User: I have a nanobody designed against a Rieske domain-containing protein from Gammaproteobacteria. How does it sit on its target?

Target sequence: MAFHGLIRLDQLYDGYRGVFRIGREEILLLQQEGRVYLLDNRCPHQGFPLDRGTLRGERLICPRHGFAFHIERGDCFQASSCSLRIWSVAYQGSVIGVEF

Starting nanobody: QVQLQESGGGLVQAGGSLRLSCAASAALRRFVAMGWYRQAPGKERAAAAAANNDGTTFAADSVKGRFTISRDNAKNTVYLQMNSLKPEDTAVYYCAAIRLRRGLHFYWGQGTQVTVSS

Co-folded model of the target and the binder:
């Protein structure tokens, strides 16, 4: 496994939203209420970028068809057959990242 | 639950200094980082300075060279020495402890007001 740095701790704030590309992965980073979440940025239905979506509580809503995903678990509110990958957060030397 | 208690805030004239303290209810080594965030009126809470558990530190560009963070592991306490204070440093300062479990989780103190008059 290798560490992939995304952002420094001092660049984060509640309400932060950023998209990071690591190899073939496009990862959405969200910070809300003191918690950092890492999710796939592509809606599993048609690949629309979720960073343009609406965050209501713990639900990230895709702007195209309104599919909602739980930001901690990744499950889709409207369909059990679709979900987002949730990435584990890693931390090294004041840098927030992911390992894979 | 982790509890953080800030102290040391107050009113100070520009060019002055303050020292903030943050006592944690748990051993500091349980956190990947501890530090200070601040929130000025009408702005979002933002990192000011932090110390990692490996001894490295970071500071926001706006406070580099003026703010120094240190820790006392025996007292579970983190300090922020703020020098050469400016009116734009006026904010509520929050102690933060950052824990890595399944994700990154911020624990906050109640905040202490720092007001820098011109």
């Amino acid at each position: 496994m290798a560490f992939h740095g995304l952002i420094r701790l001092d660049q984060l704030y509640d309400g932060y939203r950023g998209v990071f590309r690591i190899g073939r992965e496009e990862i959405l980073l969200l910070q809300q209420e003191g918690r950092v979440y890492l999710l796939d940025n592509r809606c599993p239905h048609q690949g629309f970028p979720l960073d343009r979506g609406t965050l209501r509580g713990e639900r990230l809503i895709c702007p195209r068809h309104g599919f909602a995903f739980h930001i901690e678990r990744g499950d889709c509110f409207q369909a059990s057959s679709c979900s987002l990958r949730i990435w584990s957060v890693a931390y090294q030397g004041s840098v927030i990242g992911v390992e894979f | 639950q982790v509890q953080l208690q800030e102290s040391g805030g107050g009113l100070v004239q520009a060019g002055g200094s303050l020292r903030l303290s943050c006592a944690a209810s748990a051993a500091l080594r349980r956190f990947v980082a501890m530090g200070w965030y601040r929130q000025a009126p009408g702005k979002e809470r933002a990192a000011a300075a932090a110390a990692n558990n490996d001894g490295t530190t970071f500071a926001a560009d706006s406070v580099k060279g003026r703010f120094t963070i240190s820790r006392d592991n025996a007292k579970n306490t983190v300090y922020l020495q703020m020098n050469s204070l400016k009116p734009e440093d006026t904010a509520v300062y929050y102690c933060a402890a950052i824990r890595l479990r399944r994700g990154l989780h911020f624990y906050w103190g109640q905040g202490t007001q720092v007001t820098v008059s011109s």

Model: The structures here are computed models, so every effect on binding is a prediction rather than a measurement. Numbering runs sequentially along each chain, without an antibody scheme.

The nanobody's CDR3 lies along the target's Gly34, Arg35 and Val36, forming backbone hydrogen bonds, and reaches Leu9, Val89 and Ile96. CDR1 and CDR2 meet the target's Tyr91, with CDR2 also touching Ser94 and Asp10. Framework residues rest against the target's Asp10 and Tyr13.

User: What does the substitution p.Ile98Lys do in CDR3?

Model: The binder's Ile98 rests against Leu9, in a target helix. The lysine variant is expected to be a weaker binder. It has no reliable modelled pose, but a charge probably makes a poor neighbor for leucine.

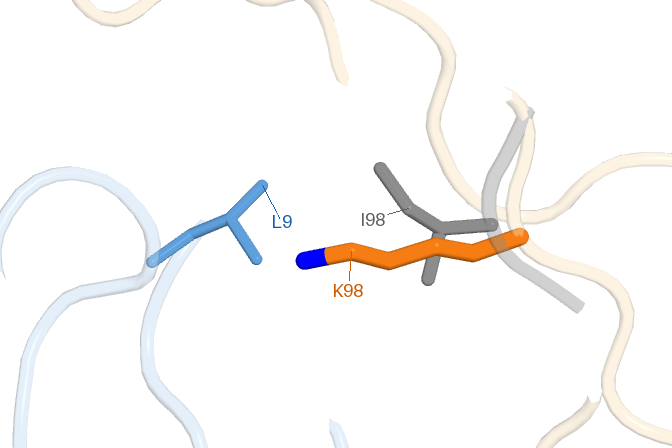
Binder p.Ile98Lys is laid onto the earlier pose near Leu9, with the old side chain gray, the new one orange and target residues blue. These views use one predicted model apiece and draw its polar contacts as dashes; the text goes by what most predictions agree on, which may be fewer bonds.

User: How about p.Ala33Phe in CDR1?

Model: Ala33 touches Tyr91, on a target strand. Phenylalanine is predicted to destabilize the complex. The variant cannot be placed with confidence, though one possibility is that the ring needs more room than alanine leaves.

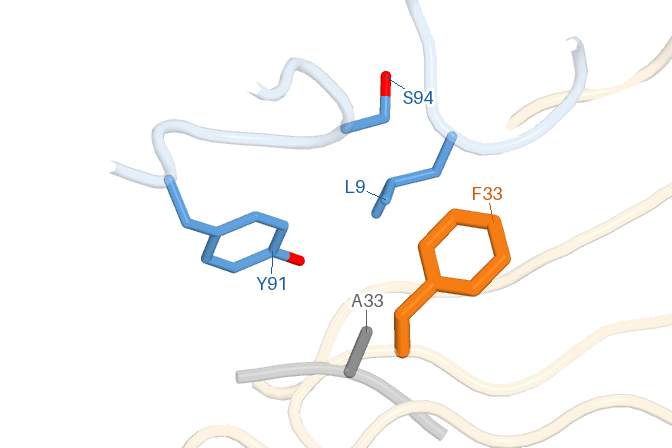
Binder p.Ala33Phe is shown with target Leu9, Tyr91 and Ser94.

User: And its neighbor, with p.Val32Pro?

Model: Val32 also leans on the target's Tyr91. A weaker binder is expected with proline. Its pose is uncertain; proline restricts the backbone and lacks an amide hydrogen, which may disturb CDR1.

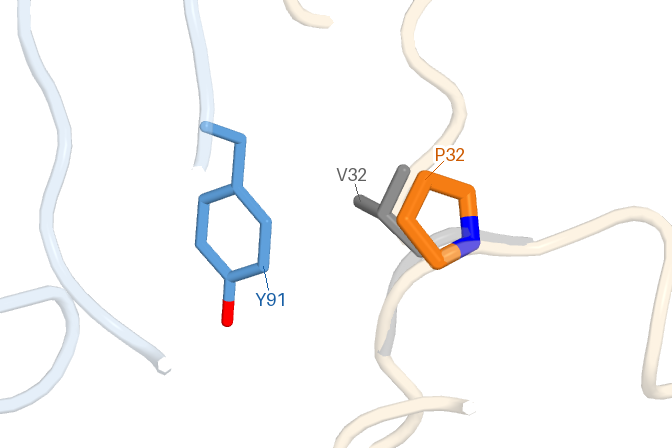
Binder p.Val32Pro is laid onto the earlier pose beside target Tyr91.

User: What happens with p.Leu104Ser?

Model: Leu104 in CDR3 forms a backbone hydrogen bond with the target's Val36 and nestles against Val36 and Ile96. This substitution is predicted to destabilize the complex. No dependable pose emerges. Serine could in principle keep the backbone bond, so the likelier cost is lost nonpolar bulk.

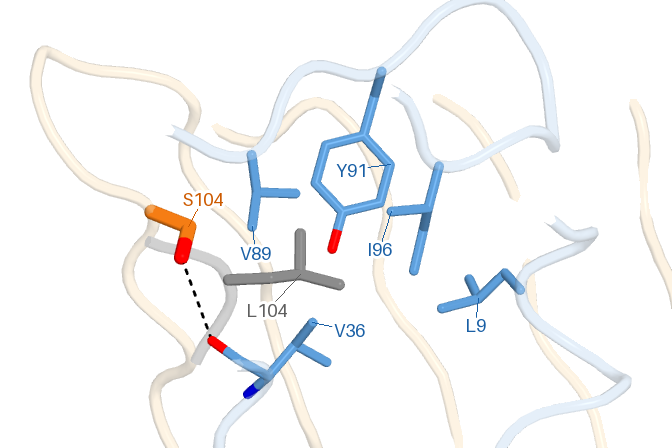
Binder p.Leu104Ser appears among target Leu9, Val36, Val89, Tyr91 and Ile96.

User: What about p.Phe58Asp in CDR2?

Model: Phe58 lies against the target's Asp10. Predicted binding is essentially unchanged, so the starting design remains the running best. The new aspartate forms a salt bridge with target Arg8, and binder His105 gains a hydrogen bond to Arg35, while binder Glu44 leaves Tyr13. The gains and losses may simply cancel.

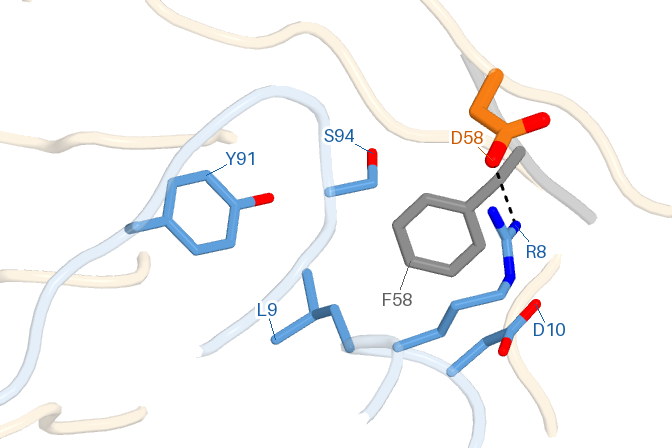
Binder p.Phe58Asp is shown with target Arg8, Asp10 and nearby residues.

User: Back at position 98, what does p.Ile98Glu give?

Model: It again replaces the isoleucine touching target Leu9, and the variant is expected to be a weaker binder. Its placement is unresolved. With both charges faring poorly, this position seems to need a nonpolar side chain.

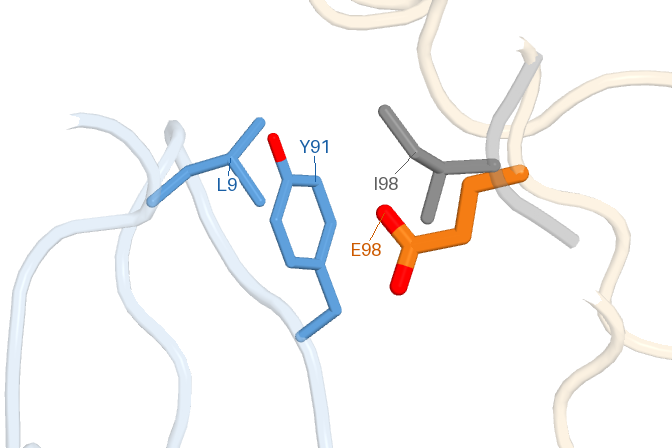
Binder p.Ile98Glu is laid onto the earlier pose near target Leu9 and Tyr91.

User: And p.Ala33Gly?

Model: This removes the methyl group that meets target Tyr91, a loss predicted to destabilize the complex. There is no trustworthy pose to inspect. Since larger and smaller residues both do worse, alanine may fill a tight space, and glycine may also loosen the backbone.

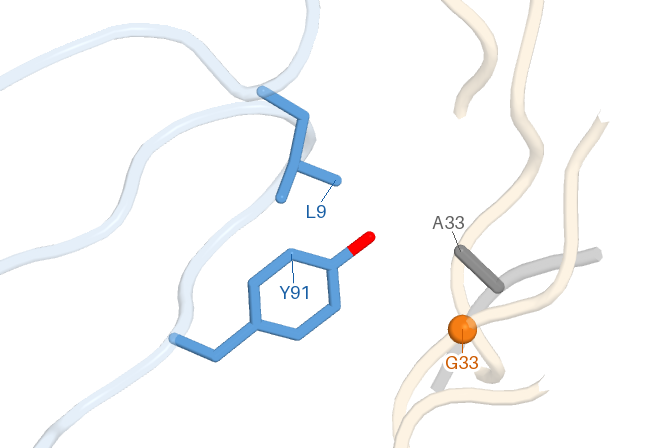
Binder p.Ala33Gly is shown beside target Leu9 and Tyr91.

User: How does p.Phe106Ile fare?

Model: Phe106 in CDR3 contacts the target's Leu9 and Gly34, with a backbone hydrogen bond to Gly34. The variant is expected to be a much stronger binder and becomes the running best.

Isoleucine keeps both interactions with Gly34 but gives up Leu9. Elsewhere, binder Ala47 reaches Leu9, Leu104 reaches Val89 and Trp108 reaches Gly34. The smaller side chain may let the surrounding surfaces settle closer together.

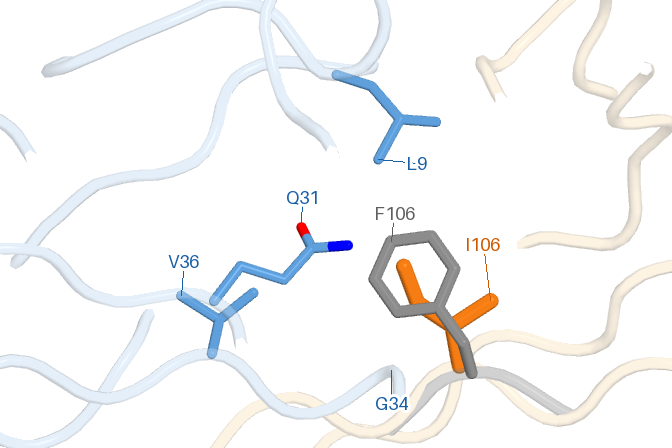
Binder p.Phe106Ile is shown with target Leu9, Gln31, Gly34 and Val36.

User: On that background, what does p.Asp54Ile do?

Model: Asp54 in CDR2 only grazes Gly93, in a target loop. Isoleucine is predicted to destabilize the complex severely. The pose is uncertain, and so slight a contact does not explain the result. Aspartate might support the shape of the CDR2 turn, which a beta-branched residue suits poorly.

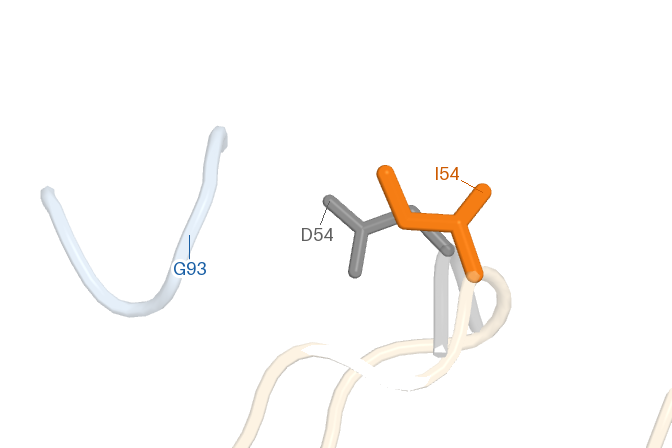
Binder p.Asp54Ile is laid onto the earlier pose near target Gly93.

User: What about p.Ile98Leu?

Model: Ile98 still rests against the target's Leu9. With leucine, a stronger binder is expected, and this variant is the new running best. Leu98 touches both Leu9 and Tyr91, although binder Leu104 loses contact with Val89 and Ile96. Moving the branch one carbon outward apparently lets the same nonpolar volume bridge the target's helix and strand.

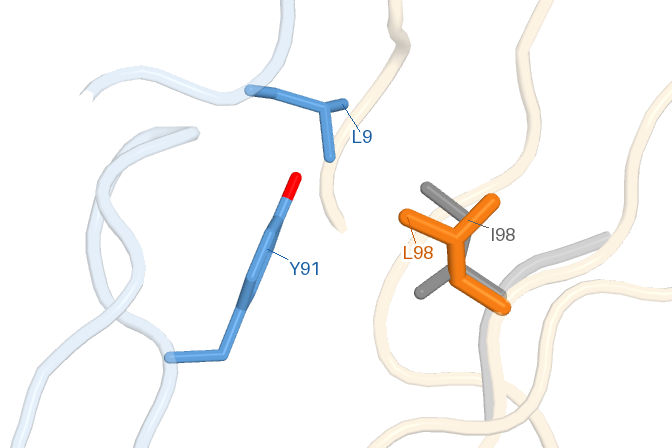
Binder p.Ile98Leu is shown with target Leu9 and Tyr91.

User: From there, what does p.Leu98Met do?

Model: It replaces the leucine spanning target Leu9 and Tyr91, and is predicted to destabilize the complex greatly. Methionine retains only Leu9, while binder Leu100 loses Tyr91 and Glu44 loses Tyr13. Being nonpolar seems insufficient here, as a flexible, unbranched chain probably fills the space less well.

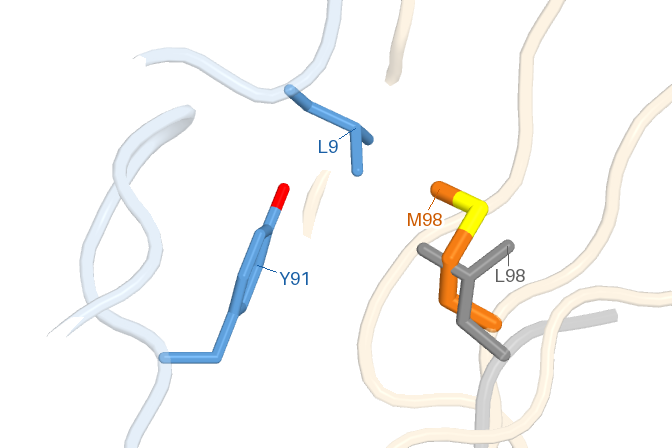
Binder p.Leu98Met appears beside target Leu9 and Tyr91.

User: What happens with p.Arg102Gly?

Model: Arg102 in CDR3 makes a salt bridge with the target's Glu72 and a backbone hydrogen bond with Val89. The variant is expected to bind about equally well, and the running best keeps arginine. Glycine loses the salt bridge but preserves the backbone bond, suggesting that the charge pair adds little.

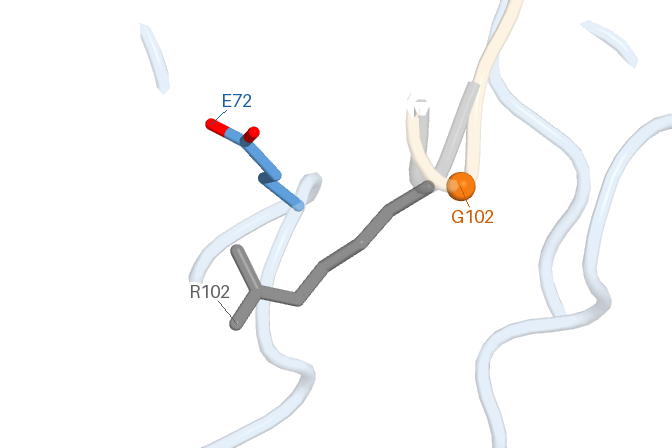
Binder p.Arg102Gly is shown with target Glu72.

User: And p.Gly103Ile, next door?

Model: Gly103 makes only glancing contact with the target's Val36, Tyr37 and Val89. Isoleucine is predicted to stabilize the complex and is carried into the running best. It lies against target Arg35, Tyr37 and Glu72, while binder Leu100 shifts from Tyr91 to Ala90. It probably covers surface that glycine leaves open, since even charged residues offer nonpolar stretches of side chain.

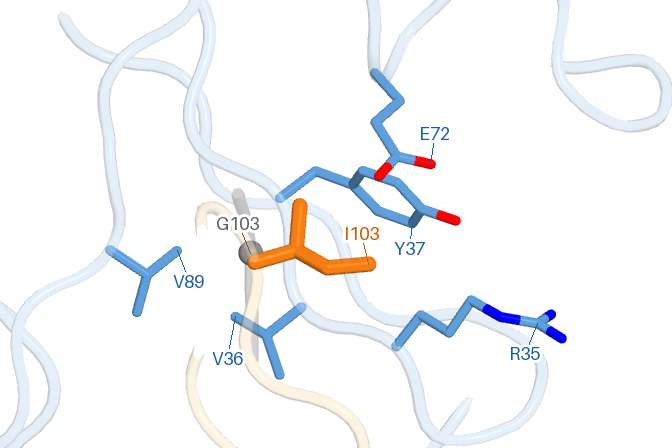
Binder p.Gly103Ile is shown among target Arg35, Val36, Tyr37, Glu72 and Val89.

User: How does p.Ala33Asn compare?

Model: Ala33 still meets the target's Tyr91 in the running best. The asparagine variant is expected to be a far weaker binder. Asn33 also touches Tyr91, but the pose shifts. Binder Ala47 loses Leu9 and Asp10, and Glu44 loses Tyr13. In exchange, the binder's own Tyr37 meets Leu9 and Ser94, and Arg102 forms a salt bridge with Glu72. As with phenylalanine and glycine, the result suggests a space closely matched to alanine.

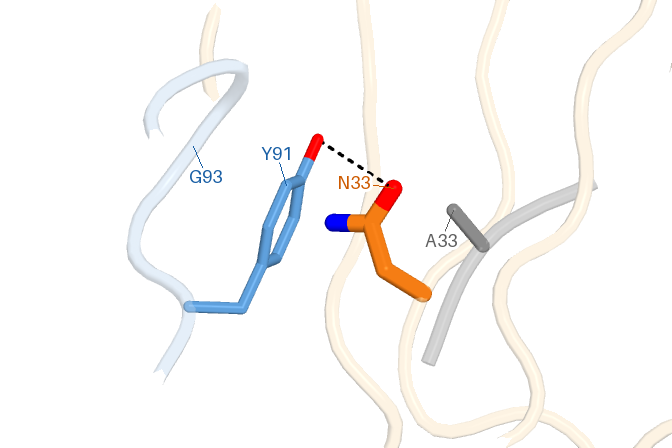
Binder p.Ala33Asn is shown near target Tyr91 and Gly93.

User: What about p.Leu98Phe?

Model: Leu98 contacts the target's Leu9 and Tyr91. Substituting the ring is predicted to destabilize the complex sharply. Phe98 keeps only Leu9, and binder Glu44, Ala47 and Phe58 lose Tyr13, Leu9 and Ser94, respectively. The ring may be too bulky to let neighboring surfaces close. Like methionine, it misses Tyr91.

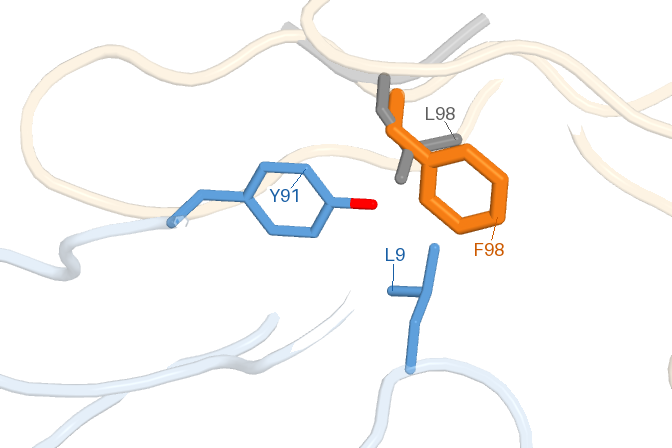
Binder p.Leu98Phe appears with target Leu9 and Tyr91.

User: What does p.Asn52His do in CDR2?

Model: Asn52 hydrogen-bonds to the target's Tyr91 and Ser94 and rests against Tyr91. A much weaker binder is expected with histidine. It touches both residues and keeps the bond to Tyr91, but loses the one to Ser94. Asparagine's compact amide probably has a geometry that the ring cannot reproduce.

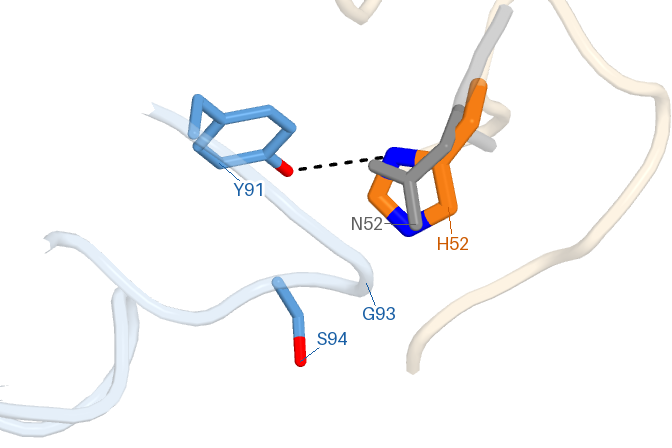
Binder p.Asn52His is shown with target Tyr91, Gly93 and Ser94.

User: And p.His105Glu?

Model: His105 in CDR3 lies alongside the target's Arg35. Glutamate leaves the predicted stability of the complex about the same, and the running best keeps histidine. Glu105 merely brushes target Gly34 and Arg35, with no salt bridge despite the opposite charge nearby. This side chain seems to contribute little.

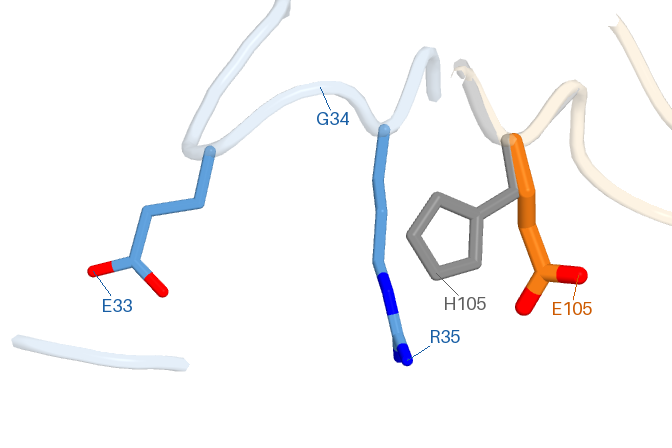
Binder p.His105Glu is shown beside target Glu33, Gly34 and Arg35.

User: Which design comes out best overall?

Model: It is the one combining p.Ile98Leu, p.Gly103Ile and p.Phe106Ile, all in CDR3. Its interface is confidently modelled, and it is expected to be a much stronger binder than the starting design.

Final nanobody: QVQLQESGGGLVQAGGSLRLSCAASAALRRFVAMGWYRQAPGKERAAAAAANNDGTTFAADSVKGRFTISRDNAKNTVYLQMNSLKPEDTAVYYCAALRLRRILHIYWGQGTQVTVSS

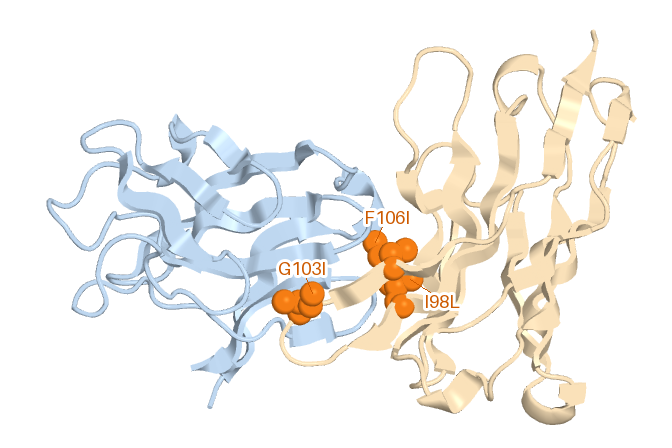
The final complex shows the target in pale blue and the binder in pale orange, with side chains that differ from the start as orange spheres.

User: So what does this target want from a binder?

Model: The predictions favor closely fitted nonpolar side chains around CDR3 backbone hydrogen bonds to the target's Gly34, Val36 and Val89. Binder position 98 does best with leucine, which spans Leu9 and Tyr91. Isoleucine is favored at 103, against Arg35, Tyr37 and Glu72, and at 106, beside Gly34. Leucine is preferred to serine at 104, against Val36.

Around the target's Tyr91, the models favor keeping binder Val32, the small Ala33, and Asn52 with its bonds to Tyr91 and Ser94. Binder Asp54 is also worth keeping despite its slight contact. Positions 58, 102 and 105 tolerate the substitutions tried, and neither making a salt bridge at 58 nor removing one at 102 appreciably changes predicted binding.

The predictions argue against charges, methionine or phenylalanine at 98, larger or smaller residues at 33, proline at 32, histidine at 52 and isoleucine at 54. On this surface, they reward a matching shape more than added charge pairs.